A tryptophan set among the aliphatic side chains of the surrounding strands is the most distinctive residue of this site on the Thoeris anti-defense 2-like domain-containing protein from Bacilli. The binder is an antibody Fv, and numbering is sequential along each chain shown. All structures and binding outcomes here are predictions, unsupported by experimental measurement.

Target sequence: MNIREAIDIALPKGKAITRKEWQKEERMLWIIPTNTSACMILLSNREPVERKLLLGWQPTAEDLQADDWVTY

Starting Fv: VH: EVQLVESGGGLVQPGGSLRLSCAASGFTYDFYLNHWVRQAPGKGLEWVAYILPRFGVISYADSVKGRFTISADTSKNTAYLQMNSLRAEDTAVYYCARIDLLLLLGIKTEENYDEDYWGQGTLVTVSS VL: DIQMTQSPSSLSASVGDRVTITCRASQSINDLLAWYQQKPGKAPKLLIYSASSLYSGVPSRFSGSRSGTDFTLTISSLQPEDFATYYCQQFYNGILTFGQGTKVEIK

Predicted complex (target, then binder):
């Protein structure tokens, strides 16, 4: 699905979204959509440590145009 | 009824190891953060580590990095803290806690569990 | 590292008093601050999360507020069960930090 469709499902439940491309390497990245001052929250299980939970994730244009978004 | 029960505390010599367990029961939610917080005798609270088992996201306090390892076995609903190279300053009561990730982040939804639970604590004493 | 400076370290108050405890962050942490209560020999209990949100089951005499990096816990009318140690706790950038605690004692 596209990012809008994934957000429409995840946001009301406070669940995460991810790209299938990101999960090819053992589910490395996830996004928690929010309507708070935290904006979009990035979760990562990779280094560096300071990026494991990041407020205000900035998508690329490719991320916004992707069609491989899924809920998590 | 929701419960968290710590075990594995005890007396150990400097340089030794202990493994703490945190067995959870009565929880029906998997979008949570499990963390360890310690309190030295007569002192304040100090965060040690957390894990988000659903995502495999882990973080450690600087004071324990490289010596302690947090893990979770979701099939047993149990979190673990492996403590190696123990020092006298690691002497404390160790609390296991579980908190709803959305509650911690201040995110409100219709489906929040709003759960913050703590165990009773287990004493770790590091002494010759 | 984010440091939390909590004041006062202790205070004495009577039942019915208005009590104010302050916690200052060394840098911006948005609203990601919680307040915990701990009684001797017991685990901490959550009172306030997200700076000002009251946790379920917590009496309405407890409230939290934020002004920039300054956070305040207020007990509007102190009750006998409120004599305890109070901690602020931040969660920002995936790191947890506690303040040093404020002991509230009976006068």
């Amino acid at each position: 699905m596209n990012i809008r469709e994934a957000i429409d499902i995840a946001l009301p439940k406070g669940k995460a979204i991810t790209r299938k491309e990101w999960q090819k390497e053992e589910r490395m990245l996830w996004i928690i959509p929010t309507n708070t001052s935290a904006c979009m929250i990035l979760l990562s299980n990779r280094e560096p440590v300071e990026r494991k939970l990041l407020l205000g994730w900035q998508p690329t244009a490719e991320d916004l145009q992707a069609d491989d978004w899924v809920t998590y | 009824e929701v419960q968290l029960v710590e075990s594995g505390g005890g007396l150990v010599q400097p340089g030794g190891s202990l493994r703490l367990s945190c067995a959870a029961s009565g929880f029906t939610y998997d979008f949570y953060l499990n963390h360890w917080v310690r309190q030295a005798p007569g002192k304040g609270l100090e965060w040690v580590a957390y894990i988000l088992p659903r995502f495999g996201v882990i973080s450690y306090a600087d004071s324990v990095k490289g010596r302690f390892t947090i893990s979770a076995d979701t099939s047993k609903n149990t979190a673990y803290l492996q403590m190696n190279s123990l020092r006298a300053e690691d002497t404390a009561v160790y609390y296991c806690a579980r908190i709803d990730l959305l509650l911690l982040l201040g995110i409100k939804t219709e489906e929040n569990y709003d759960e913050d639970y703590w165990g009773q604590g287990t004493l770790v004493t590091v002494s010759s | 590292d984010i440091q939390m400076t909590q004041s006062p370290s202790s205070l004495s108050a009577s039942v019915g008093d208005r009590v104010t405890i302050t916690c200052r962050a060394s840098q911006s942490i948005n609203d990601l601050l919680a307040w915990y209560q701990q009684k001797p020999g017991k685990a901490p209990k959550l009172l306030i999360y997200s700076a000002s949100s009251l946790y379920s089951g917590v009496p309405s005499r407890f409230s939290g507020s934020r002004s920039g990096t300054d956070f305040t816990l207020t007990i509007s009318s102190l009750q006998p069960e409120d004599f305890a140690t109070y901690y602020c706790q931040q969660f920002y950038n995936g790191i947890l930090t506690f303040g040093q605690g404020t002991k509230v004692e009976i006068k």

Each candidate is compared with the parent sequence, the best design so far, which stays unchanged unless stated otherwise.

## Candidate 1

Heavy-chain L102F and L105K replace leucines resting on target G14 and on target I41 and L53, respectively; light-chain N93T replaces a residue grazing target L53. With these replacements, predicted binding goes down. The pose shifts, and neither new heavy-chain residue holds a steady contact. Lysine's charge probably suits the hydrophobic patch poorly, although its effect is not isolated.

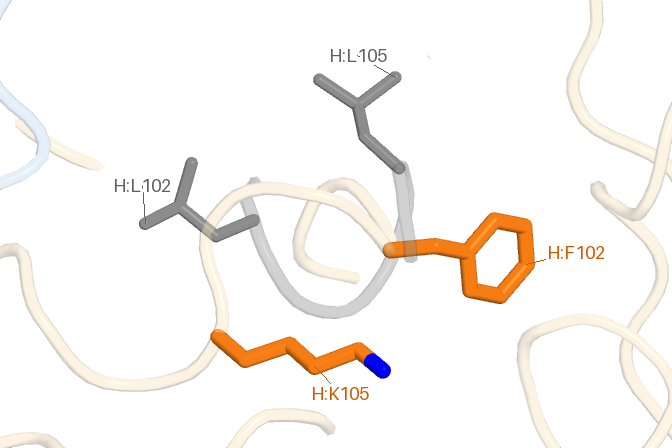
Heavy-chain L102F and L105K, with the old binder overlaid on the new pose, old side chains gray and new ones orange; target residues, blue elsewhere, are too distant to appear. Here and below, any dashes link polar atoms that lie close in one sampled model; the description keeps to bonds found in a majority of the models.

## Candidate 2

Heavy-chain F31V and F55Y accompany light-chain F91W. In the parent sequence, F31 contacts target K15 and I32, F55 sits among target A16, W30, L43 and Y72, and F91 meets target L53. The combination likely disfavors complex formation. Y55 and W91 keep those partners, but V31 only brushes target K15, and light-chain Y92 loses target L55. Reduced packing may contribute.

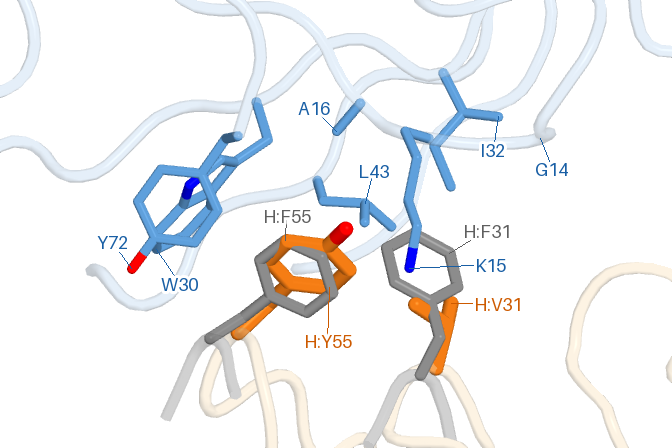
Heavy-chain F55Y and F31V beside target K15, A16, W30, I32, L43 and Y72.

## Candidate 3

Heavy-chain S59T and L105P join light-chain G94S; of the original residues, only L105 packs firmly, against target I41 and L53. The prediction: a worse binder. In a shifted pose, P105 meets target T36, T59 reaches target V49, and S94 hydrogen-bonds to the target L53 backbone. Losing the leucine's packing plausibly outweighs these gains.

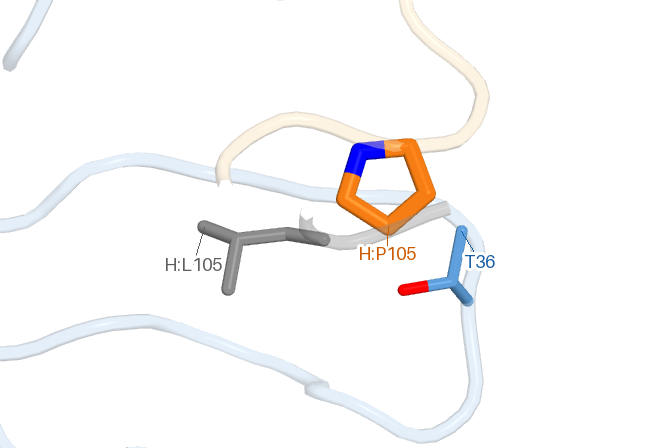
Heavy-chain L105P near target T36, with the old binder overlaid on the new pose.

## Candidate 4

Heavy-chain V57S and E111Y and light-chain F91N alter residues lying against target K52, K13 and L53, respectively. This candidate is predicted to underperform the parent sequence by far. No reliable pose emerges, so contacts cannot explain the loss.

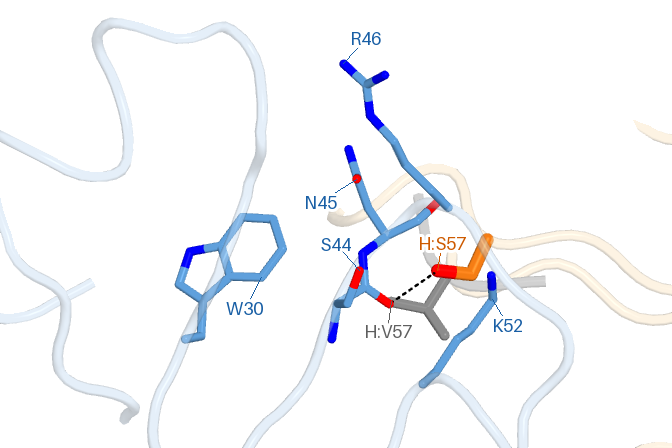
Heavy-chain V57S with target W30, S44, N45, R46 and K52.

## Candidate 5

Heavy-chain F55Y adds a hydroxyl to the ring beside target W30, while heavy-chain G56A enlarges a residue skimming target N45. When both are made, modelled binding falls. Y55 retains its packing and gains a hydrogen bond to the target A16 backbone. The contacts do not explain the decline; burying a hydroxyl or restricting the glycine's backbone may carry a cost.

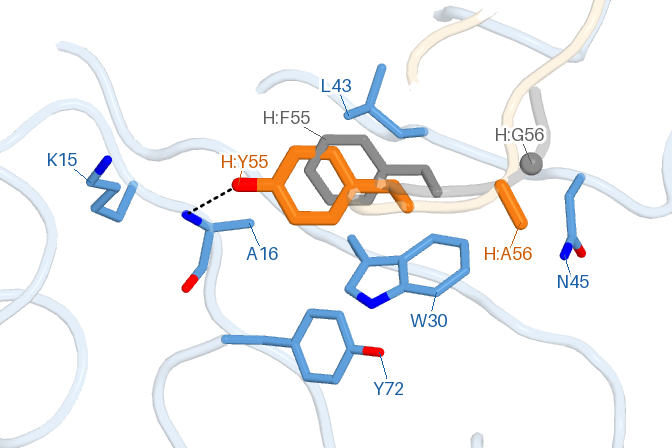
Heavy-chain F55Y and G56A among target A16, W30, L43, N45 and Y72.

## Candidate 6

Heavy-chain V57S and L101V shrink a valine resting on target K52 and a leucine grazing target I32. The pair is expected to strongly disfavor complex formation. The binder cannot be placed with confidence. Because candidate 4 shares V57S, a need for nonpolar bulk there is plausible, though unproven.

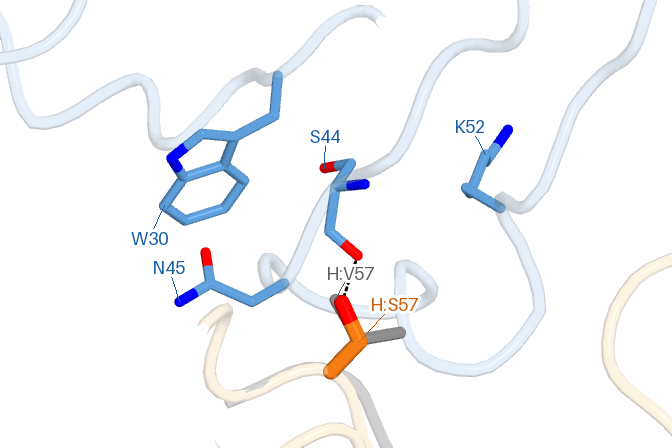
Heavy-chain V57S near target W30, S44, N45 and K52.

## Candidate 7

Heavy-chain G56E and light-chain G94A replace glycines at the edge of target N45 and L53, respectively, and heavy-chain L105F replaces the leucine on target I41 and L53. The computed result: essentially no change in binding. F105 keeps both partners and adds target L55, while the other two remain peripheral. This patch apparently accommodates an aromatic ring.

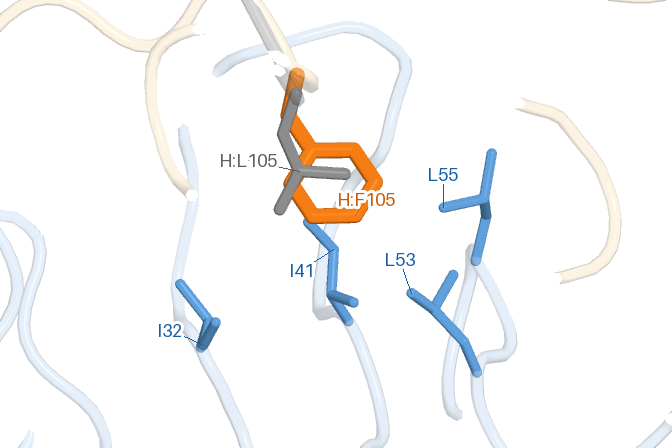
Heavy-chain L105F with target I32, I41, L53 and L55.

## Candidate 8

Heavy-chain F55D replaces the ring in the target W30 pocket; light-chain L32W and Y92L replace residues touching target L55 lightly and firmly, respectively. The resulting binder falls far short of the parent sequence in predicted binding. It has no dependable pose. A carboxylate in a hydrophobic pocket is a likely liability, but the light-chain replacements may also matter.

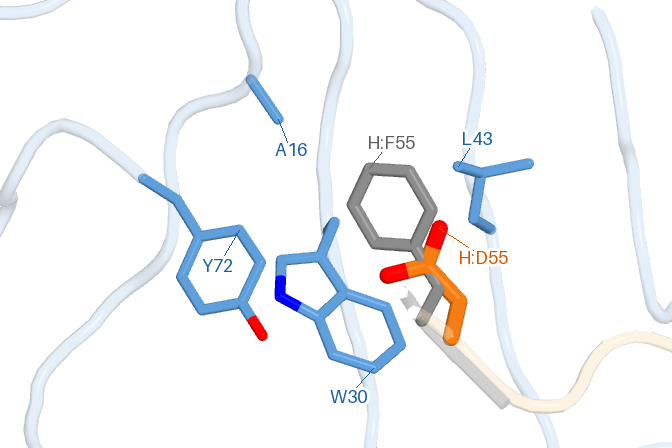
Heavy-chain F55D with target A16, W30, L43 and Y72.

## Candidate 9

Heavy-chain F31M replaces the ring on target K15 and I32, and light-chain N30I replaces an asparagine brushing target S37 and L55. With this pair, predicted binding goes up, and both enter the parent sequence. M31 and I30 make only glancing contacts, while light-chain N93 now rests on target L54. These modest differences do not clearly explain the gain.

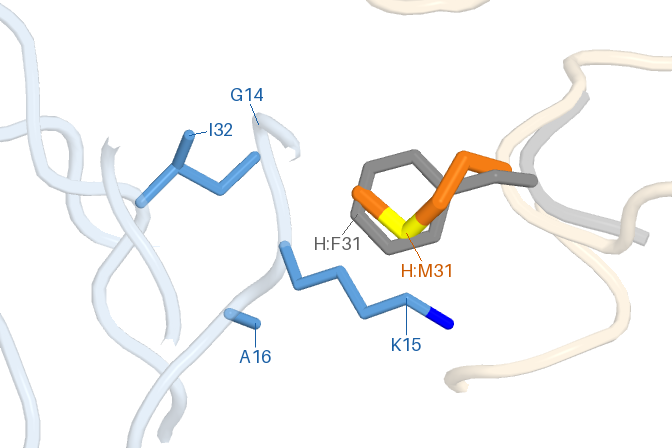
Heavy-chain F31M beside target G14, K15, A16 and I32.

## Candidate 10

Heavy-chain F55L and light-chain F91L and Y92D replace aromatics contacting the target's W30 pocket, L53 and L55, respectively. Together they likely disfavor complex formation by a wide margin. Heavy-chain L55 misses target L43, light-chain L91 scarcely reaches target L53, and light-chain D92 has no stable partner. Thinner hydrophobic packing on both chains is the probable cause.

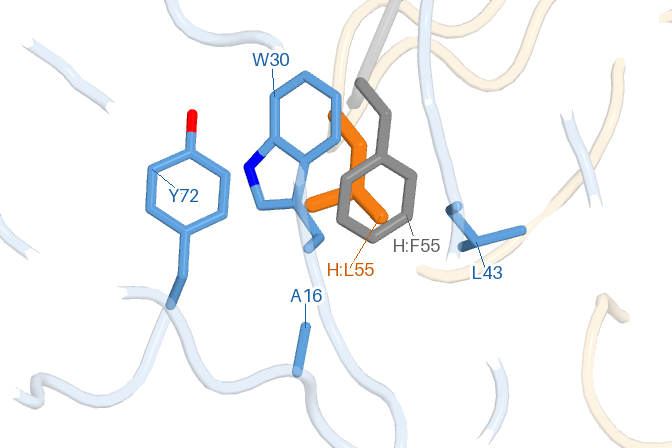
Heavy-chain F55L with target A16, W30, L43 and Y72.

## Candidate 11

The heavy chain receives Y29S, V57L and L105W. Y29 has no steady contact, V57 touches target K52, and L105 covers target I41 and L53. The prediction: a better binder, which becomes the parent sequence. L57 spans target W30, L43, S44, N45 and K52; W105 adds target I32; and light-chain D31 gains a hydrogen bond to target S37. The larger hydrophobic side chains probably fill the surface more completely, though their contributions cannot be separated.

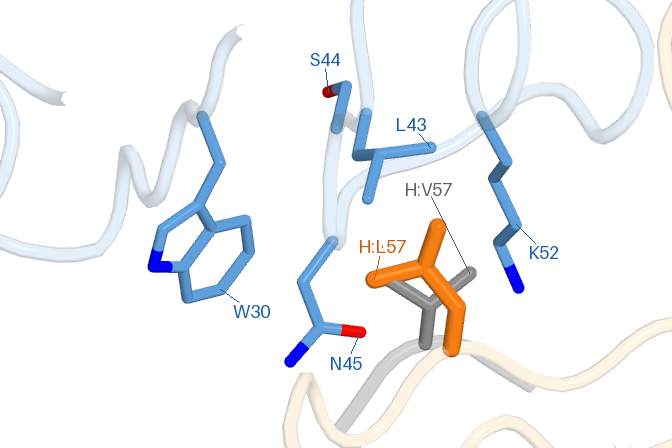
Heavy-chain V57L among target W30, L43, S44, N45 and K52.

## Candidate 12

Heavy-chain S59V changes a residue without steady contact, while light-chain L32I and G94A change residues skimming target L55 and L53, respectively. This candidate outperforms the parent sequence in modelled binding, and all three replacements carry forward. Light-chain I32 settles against target L55, V59 and A94 brush target V49 and K52, and light-chain I95 gains target V49, although heavy-chain L57 loses target W30. A closer nonpolar fit at the rim may be responsible.

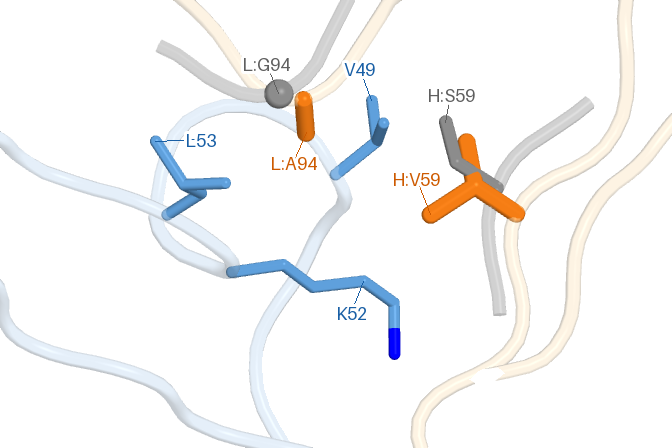
Light-chain G94A and heavy-chain S59V near target V49, K52 and L53.

## Candidate 13

Heavy-chain D100S replaces an aspartate with no stable target partner, and light-chain D31N replaces one hydrogen-bonded to target S37. The pair likely leaves complex formation about unaffected and is not retained. N31 preserves the hydrogen bond, suggesting that it needs no negative charge.

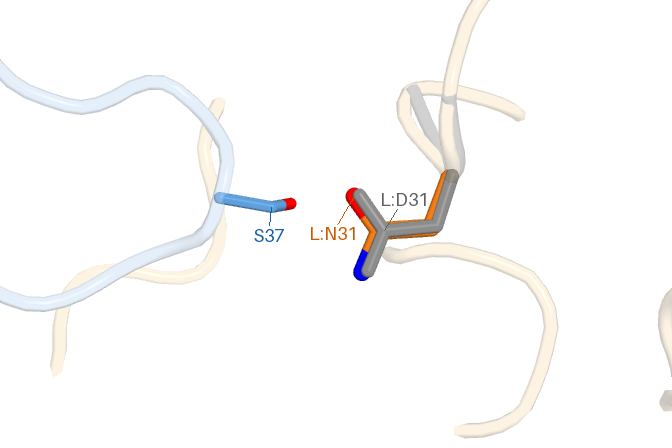
Light-chain D31N beside target S37.

## Candidate 14

Heavy-chain F55G and L102Y and light-chain I32R alter residues packed against the target's W30 pocket, G14 and L55, respectively. The computed result: a far worse binder. No trustworthy pose is available. Glycine would presumably leave the pocket empty, and arginine would bring charge against a leucine.

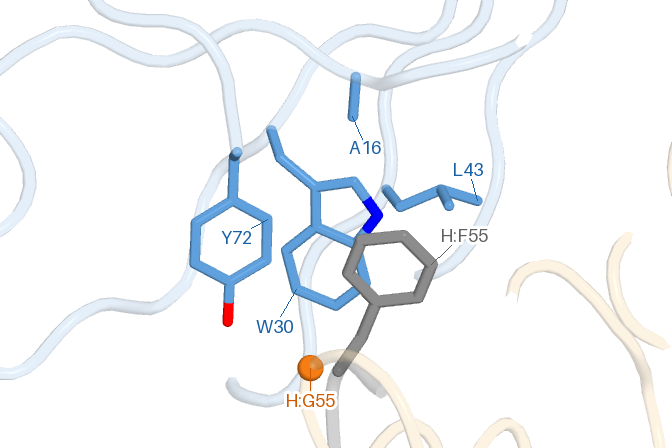
Heavy-chain F55G with target A16, W30, L43 and Y72.

## Candidate 15

Heavy-chain F55I, I58Q and E111D replace the pocket phenylalanine and residues now only grazing target K52 and K13, respectively. With all three, predicted binding drops sharply. D111 forms a salt bridge with target K13, but I55 misses target A16, heavy-chain L57 loses target L43, and heavy-chain W105 trades target I32 for L55. A branched side chain may substitute poorly for the flat ring.

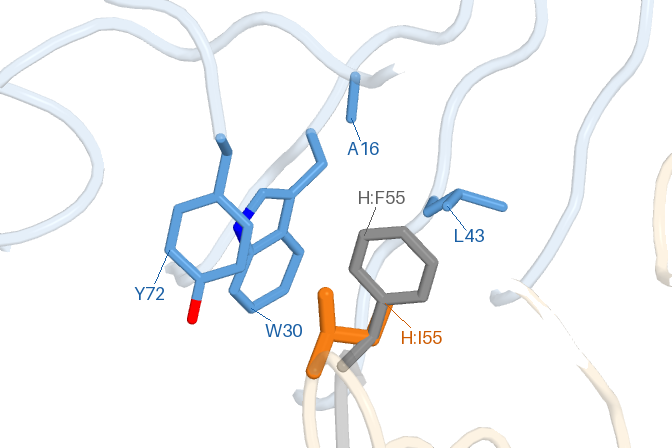
Heavy-chain F55I with target A16, W30, L43 and Y72.

## Candidate 16

Heavy-chain R54L and F55V replace the arginine that lies on target Y72, with a backbone hydrogen bond, and the neighboring pocket phenylalanine. This binder is predicted to greatly underperform the parent sequence. L54 keeps the packing but loses the bond, while V55 gives up target A16 and Y72 and packs toward target S44 and N45. Valine is probably too short to span the pocket.

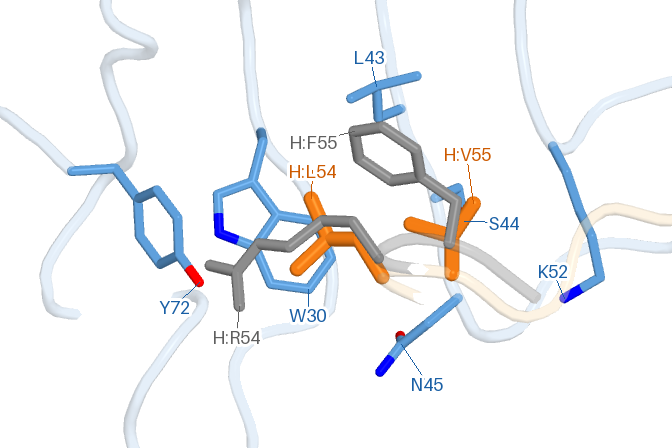
Heavy-chain F55V and R54L near target W30, L43, S44, N45, K52 and Y72, with the old binder overlaid on the new pose.

## The resulting interface

The best design is candidate 12, predicted to bind far better than the starting Fv. It carries heavy-chain Y29S, F31M, V57L, S59V and L105W with light-chain N30I, L32I and G94A.

Final Fv: VH: EVQLVESGGGLVQPGGSLRLSCAASGFTSDMYLNHWVRQAPGKGLEWVAYILPRFGLIVYADSVKGRFTISADTSKNTAYLQMNSLRAEDTAVYYCARIDLLLLWGIKTEENYDEDYWGQGTLVTVSS VL: DIQMTQSPSSLSASVGDRVTITCRASQSIIDILAWYQQKPGKAPKLLIYSASSLYSGVPSRFSGSRSGTDFTLTISSLQPEDFATYYCQQFYNAILTFGQGTKVEIK

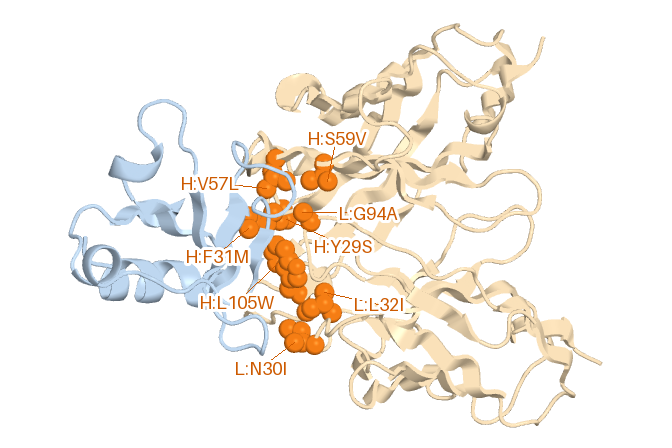
The whole final complex, with the target pale blue, the binder pale orange and side chains that differ from the start as orange spheres.

The predictions favor a largely hydrophobic interface, although every replacement is tested in combination, so preferences at single positions remain inferences. The clearest is phenylalanine at heavy-chain 55, among target A16, W30, L43 and Y72: every candidate that changes it fares worse, even with tyrosine. Leucine is favored at heavy-chain 57, and a large hydrophobic residue such as tryptophan at heavy-chain 105, over target I32, I41 and L53. Light-chain F91, Y92 and I32 supply aromatic and aliphatic cover for target L53 and L55.

Polar support comes from heavy-chain D30 pairing with target K15, heavy-chain R54 bonding to target Y72, and aspartate or asparagine at light-chain 31 bonding to target S37. The predictions argue against serine at heavy-chain 57, lysine or proline at heavy-chain 105, and exchanging the interface aromatics at heavy-chain 55 and light-chain 91 and 92 for smaller or charged side chains.